Biochemist: Which surface of the target does this nanobody cover?

Structural biologist: Mainly a strand near the N-terminus of a SirA-like protein from Eubacteriales, with its flanking loops and parts of a nearby helix and strand. All structures and binding effects here are computed, not measured.

Biochemist: The target's sequence is: MKHNIFDARGRSCPEPVLITKQAVENFKGSSFEVIVDSVVAVENIKRFVKSKGLNIKVIENNEDYNILIQK

The starting nanobody, numbered sequentially rather than by an antibody scheme, is: QVQLVETGGGLVQAGGSLRLSCAASGSTSSINIIGWFRQAPGKEREFVATISWSGDYTYYADSVKGRFTISRDNGKNMVYLQMHSLKPEDTAIYYCAATTTYSLTDPEIFPYWGQGTQVTVSS

Predicted starting complex, target first:
């Protein structure tokens, strides 16, 4: 199984959500991850992902957040 | 488009070191992520390490963390993979690859590939 990770670190609103949206639209597997480095990006991605009916899990890793998004 | 050329592969004893280089040319302003994948005989191509084109953000496969370092030479369109503490299981063809997306790990989303350089680690 392929594990897809997308980088949204160092980006300001709205880029982290746009990167996540593109990943959702082009994603072929059952899950993918987005890495962000701000809590605001985490919250914005949560709202977007939940609006699409997808599952979300957030793991804090050092100063970054790994956001797992599942169908 | 983008052309990628790898150099630096070779034969090395276990525990040894190698530095791989990747020269990028062409329409490089469109690149967002660049890095290294590898393919051992009989296995699928797997992620090794990627770096943002800015050079600020790196990502590593768990199997190479602490042993490999990816870096970018500002102004020269060069990407390097410094490999230390090499193991026989690191034996593979190493490919430089670049994408216009923000994918760090999925080889299917990387449209630009070099021809590969062989790394062989003897025990």
């Amino acid at each position: 199984m392929k594990h897809n990770i997308f980088d949204a670190r160092g980006r300001s609103c709205p880029e982290p959500v746009l990167i996540t949206k593109q990943a959702v639209e082009n994603f072929k597997g059952s899950s993918f991850e987005v890495i962000v480095d701000s809590v605001v990006a985490v919250e914005n991605i949560k709202r977007f992902v939940k609006s699409k009916g997808l599952n979300i899990k957030v793991i804090e890793n050092n100063e970054d957040y790994n956001i797992l998004i599942q169908k | 488009q983008v052309q990628l050329v790898e150099t630096g592969g070779g034969l090395v004893q276990a525990g040894g070191s190698l530095r791989l280089s990747c020269a990028a040319s062409g329409s490089t302003s469109s690149i967002n992520i660049i890095g290294w994948f590898r393919q051992a005989p009989g296995k699928e191509r797997e992620f090794v390490a990627t770096i943002s084109w800015s050079g600020d953000y790196t990502y590593y496969a768990d199997s190479v963390k602490g042993r490999f370092t990816i870096s970018r030479d500002n102004g020269k369109n060069m990407v390097y993979l410094q490999m230390h503490s090499l193991k026989p299981e690191d034996t593979a063809i190493y490919y430089c690859a670049a994408t216009t997306t923000y994918s760090l790990t999925d080889p299917e989303i990387f449209p630009y590939w070099g021809q590969g350089t062989q790394v062989t680690v003897s025990s």

What does the first mutant, S52A/L104M, do?

Structural biologist: It is expected to reduce affinity. In the parent sequence, the best design so far, CDR2's Ser52 grazes target Asp7, while CDR3's Leu104 pairs backbones with target Ile5 and rests against Ile5 and Asp7. The mutant has no reliable placement, and either substitution could be responsible.

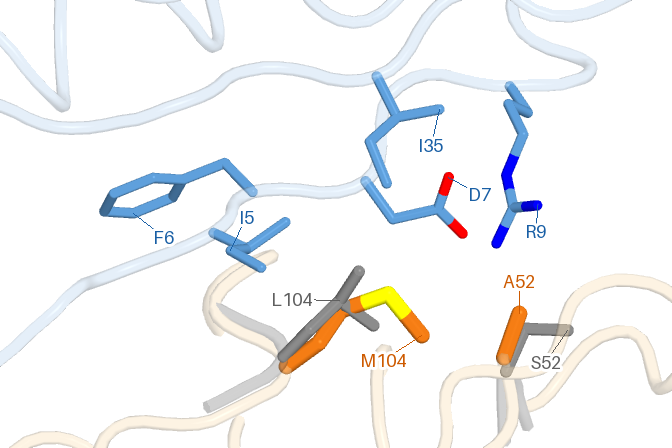
S52A/L104M near target Ile5 and Asp7, with old side chains gray, new ones orange and target residues blue. These views use one predicted model apiece and draw its polar contacts as dashes; only those that persist from model to model count as bonds in the text.

Biochemist: And S103I, in CDR3?

Structural biologist: Predicted affinity falls. Ser103 lies against target Phe6, which might seem to welcome a hydrophobic neighbor, but the isoleucine version docks too uncertainly to explain the result.

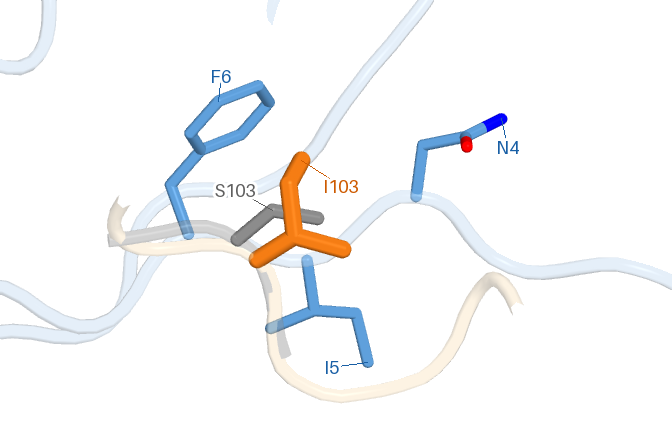
S103I beside target Asn4, Ile5 and Phe6.

Biochemist: What about S52R/S103I/T105N?

Structural biologist: This is expected to enhance affinity and becomes the parent sequence. Arg52 forms a salt bridge with target Asp7 and hydrogen-bonds to the backbone of Arg9, despite nearby positive charges on Arg9 and Arg11. Ile103 touches target Asn4 as well as Phe6, and CDR3's Asn105 keeps threonine's hydrogen bonds to the His3 and Ile5 backbone. Binder Asn32 and Tyr102 gain hydrogen bonds to target Arg11 and Glu15, respectively. Since S103I alone is unfavorable, its companions presumably matter, though neither is isolated.

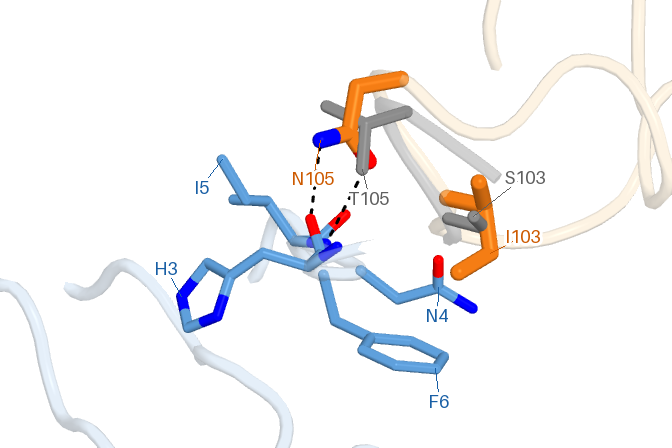
S103I and T105N along target His3 through Phe6.

Biochemist: How does L104R fare?

Structural biologist: A large drop in affinity is expected. No dependable complex emerges, but leucine's place against target Ile5 probably suits a long, charged side chain poorly, even with Asp7 nearby.

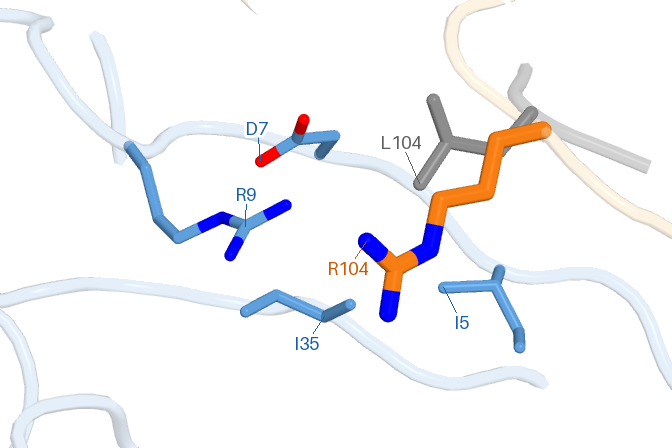
L104R near target Ile5, Asp7 and Arg9.

Biochemist: And Y59I/I103M/P107E?

Structural biologist: Predicted affinity falls sharply, and the docking is unresolved. CDR2's Tyr59 normally covers target Ile5 and Ile35, Ile103 meets Asn4 and Phe6, and CDR3's Pro107 has no lasting contact. Altered packing or a looser loop could be to blame.

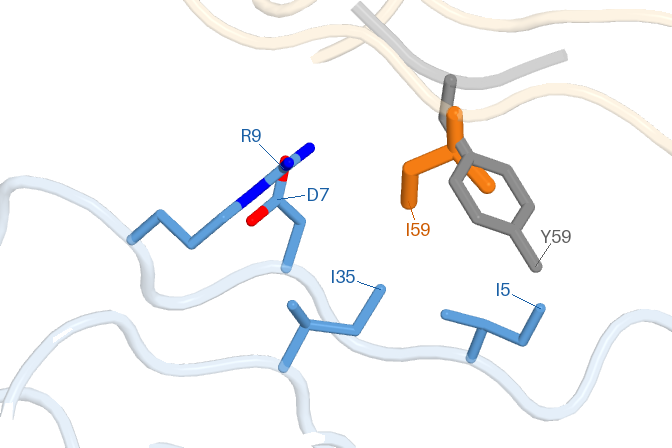
Y59I near target Ile5 and Ile35.

Biochemist: What does L104I do?

Structural biologist: It is expected to reduce affinity. Isoleucine keeps the backbone pairing with target Ile5 and the packing against Ile5 and Asp7, and binder Arg52 adds a hydrogen bond to Asp7's backbone. Those contacts don't explain the loss; branching nearer the backbone may fit less well.

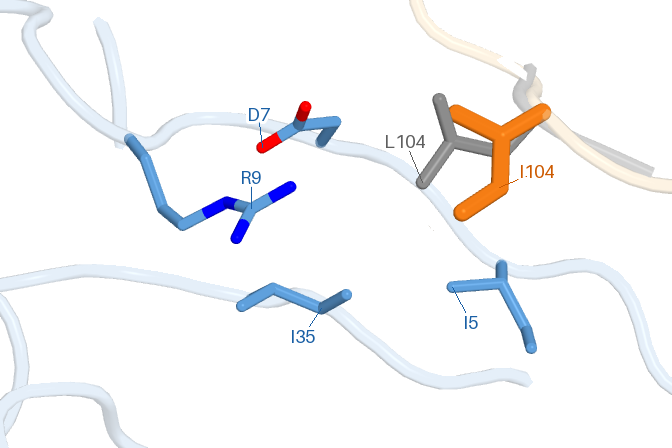
L104I beside target Ile5, Asp7 and Ile35.

Biochemist: What happens with I33K/Y59E?

Structural biologist: Much weaker binding is predicted, with no settled orientation. Ile33, in CDR1, only brushes target Asp7. Glutamate at 59 would put a charge against the target's hydrophobic Ile5 and Ile35, a plausible cost, though the lysine may contribute.

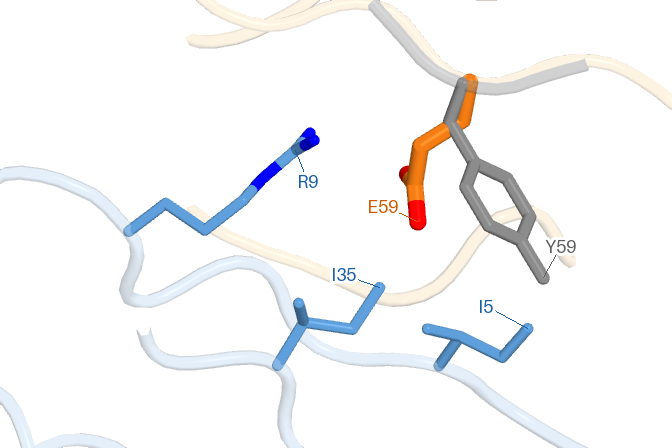
Y59E laid onto the earlier design's pose, near target Ile5 and Ile35.

Biochemist: And F110Y?

Structural biologist: The added hydroxyl is expected to enhance affinity, so this mutant becomes the parent sequence. Neither ring at this CDR3 position touches the target consistently, and binder Asp106 loses its hydrogen bond and packing with target Asn4. The contacts leave the gain unexplained.

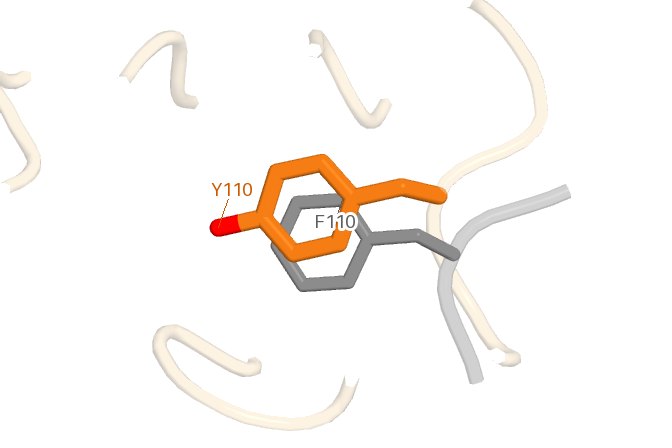
F110Y, with no target residue close enough to draw.

Biochemist: What about Y57S, in CDR2?

Structural biologist: It is expected to reduce affinity greatly. Tyrosine lies across the target's loop at Arg9 and Gly10, whereas serine reaches only Arg9. Glycine leaves its backbone exposed, and a broad ring probably covers that surface better.

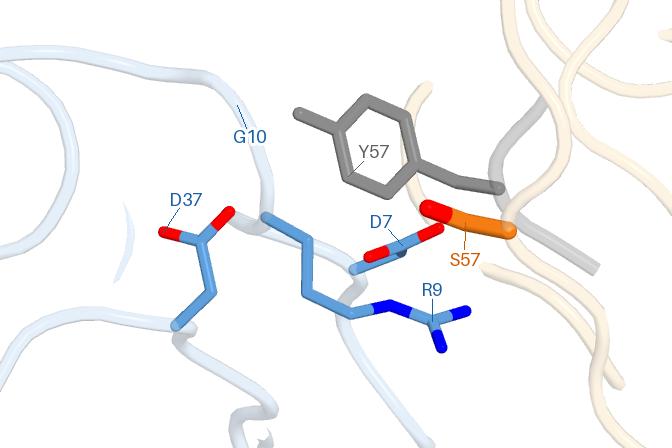
Y57S beside target Arg9 and Gly10.

Biochemist: And Y57R/I103L/L104F?

Structural biologist: A steep loss of affinity is predicted, and the nanobody finds no convincing position. Arginine replaces the ring beside the target's positive Arg9, while the other substitutions reshape the packing along Asn4 to Asp7. Their effects can't be separated.

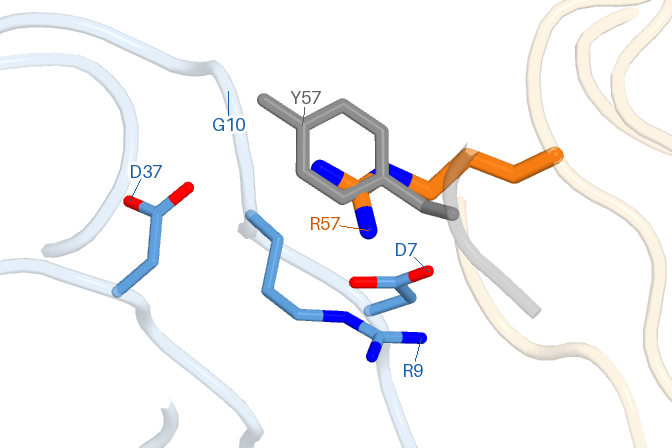
Y57R near target Arg9, Gly10 and Asp37.

Biochemist: How does R52Y/Y102V compare?

Structural biologist: Expected affinity is lower. Tyr52 touches and hydrogen-bonds to target Asp7, but the salt bridge is gone. In CDR3, Val102 keeps tyrosine's backbone pairing with Asp7 and contact with the helix residue Ile19, while trading Arg11 for Phe6. Binder Asn32 loses its bond to Arg11, and a new one from Tyr57 to the target's Gly10 backbone apparently doesn't compensate.

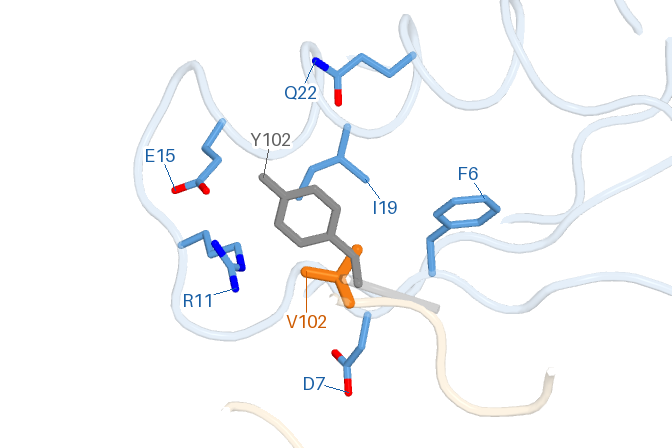
Y102V among target Phe6, Asp7, Arg11 and Ile19.

Biochemist: And Y57D/Y59F/Y102R?

Structural biologist: This combination is expected to reduce affinity. Phe59 still covers target Ile5 and Ile35, but Asp57 loses Gly10 and sits near the negative Asp7. Arg102 keeps the backbone pairing, yet gives up Ile19 and approaches the positive Arg11, which loses its bond to binder Asn32. Repulsion and lost packing may outweigh a salt bridge gained between binder Glu108 and target Lys2.

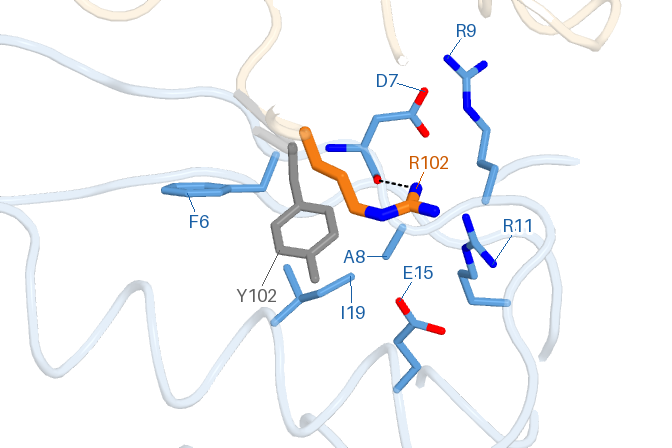
Y102R near target Asp7, Arg11 and Ile19.

Biochemist: What does Y59H/N105A do?

Structural biologist: Predicted affinity drops markedly, without a trustworthy structure. Histidine offers target Ile5 and Ile35 a smaller, more polar ring, and alanine has no side-chain group to hydrogen-bond with the target's His3 and Ile5 backbone. Either might hurt.

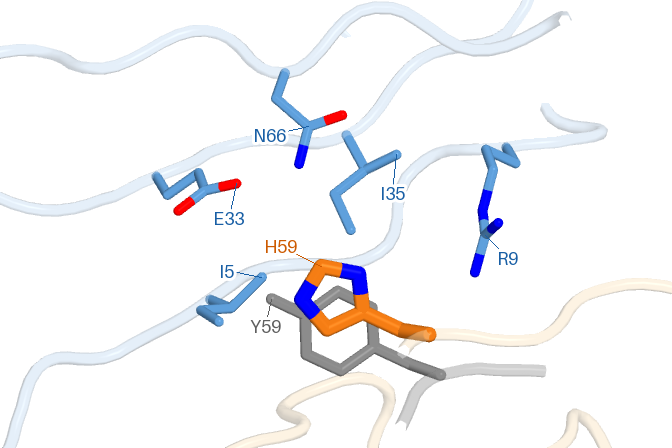
Y59H near target Ile5, Glu33 and Ile35.

Biochemist: And Y57G/T58P?

Structural biologist: Far weaker binding is expected, and the binding mode is unclear. Glycine removes the ring over target Arg9 and Gly10. Proline, lacking an amide hydrogen, could disrupt the backbone hydrogen bond from CDR2's Thr58 to Arg9.

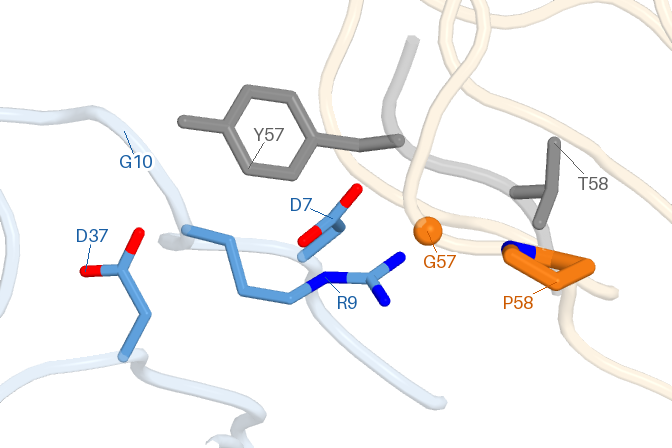
Y57G/T58P beside target Arg9 and Gly10.

Biochemist: What about D56S/I109A?

Structural biologist: It is expected to enhance affinity substantially and becomes the parent sequence. Neither position 56 in CDR2 nor 109 in CDR3 holds a persistent target contact, before or after. The loops may settle more favorably, but the contacts offer no explanation.

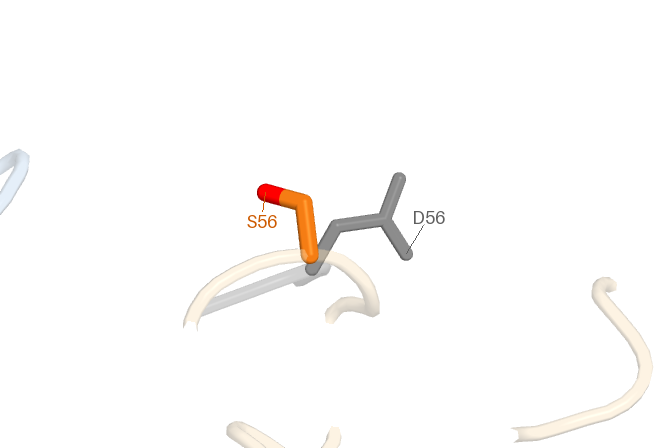
D56S, with no target residue close enough to draw.

Biochemist: And T58S/I103R/L104I?

Structural biologist: A large reduction in affinity is predicted. Ser58 and Ile104 retain their predecessors' contacts, while Arg103 hydrogen-bonds to target Asn4 and lies against Phe6 and Phe27. Binder Tyr57 gains a backbone bond to target Arg9, but Asp106 loses a salt bridge to Lys2. Charge beside those phenylalanines may be costly, and L104I is already unfavorable alone in an earlier parent sequence.

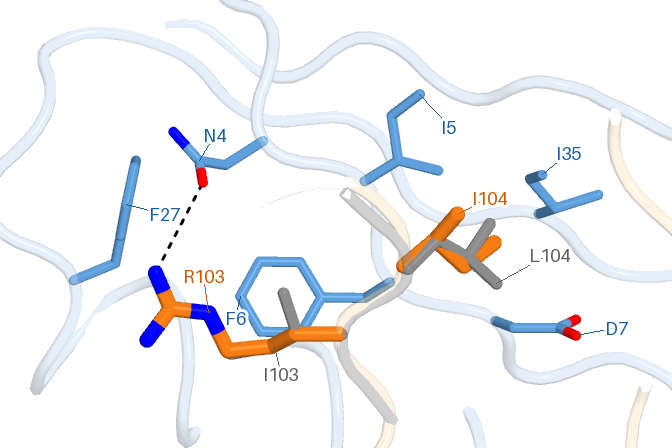
I103R and L104I near target Asn4, Ile5, Phe6 and Phe27.

Biochemist: Which design is best overall?

Structural biologist: The one carrying S52R/D56S/S103I/T105N/I109A/F110Y, with a confidently modelled interface and much higher predicted affinity than the start.

Its sequence is: QVQLVETGGGLVQAGGSLRLSCAASGSTSSINIIGWFRQAPGKEREFVATIRWSGSYTYYADSVKGRFTISRDNGKNMVYLQMHSLKPEDTAIYYCAATTTYILNDPEAYPYWGQGTQVTVSS

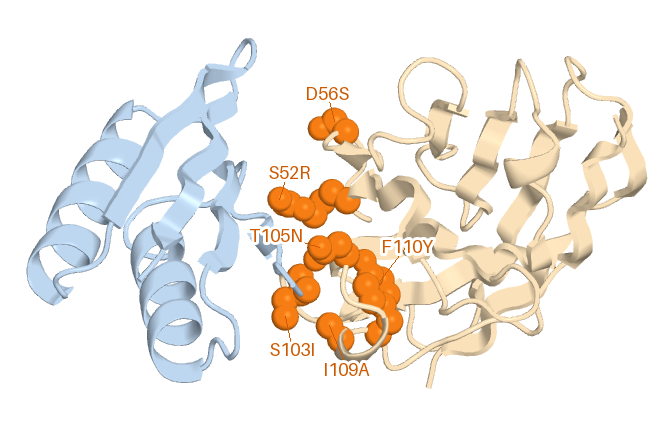
The final complex, with the target pale blue, the binder pale orange and side chains that differ from the start as orange spheres.

Biochemist: So what does this target want from a binder?

Structural biologist: The predictions favor a CDR3 running along the target's strand, with binder positions 102 and 104 pairing backbones with Asp7 and Ile5. Tyrosine at 102 also reaches Arg11, Glu15 and Ile19, and leucine is preferred at 104. Asn105 hydrogen-bonds to the target's backbone, and Asp106 pairs with Lys2. Isoleucine at 103 meets Phe6, but is favored only alongside Arg52 and Asn105.

In CDR2, they favor arginine at 52 against target Asp7, tyrosine at 57 over Arg9 and Gly10 and bonded to Asp37, an intact backbone bond at 58, and an aromatic ring at 59 over Ile5 and Ile35. Outside the contact surface, Tyr110 and the Ser56/Ala109 pair are favored for unclear reasons.

The clearest things to avoid are shrinking Tyr57 to serine and replacing Leu104 with arginine or even isoleucine. Charge against the hydrophobic patches, or near like charge without a compensating salt bridge, also looks unfavorable, though that evidence comes mostly from combined substitutions.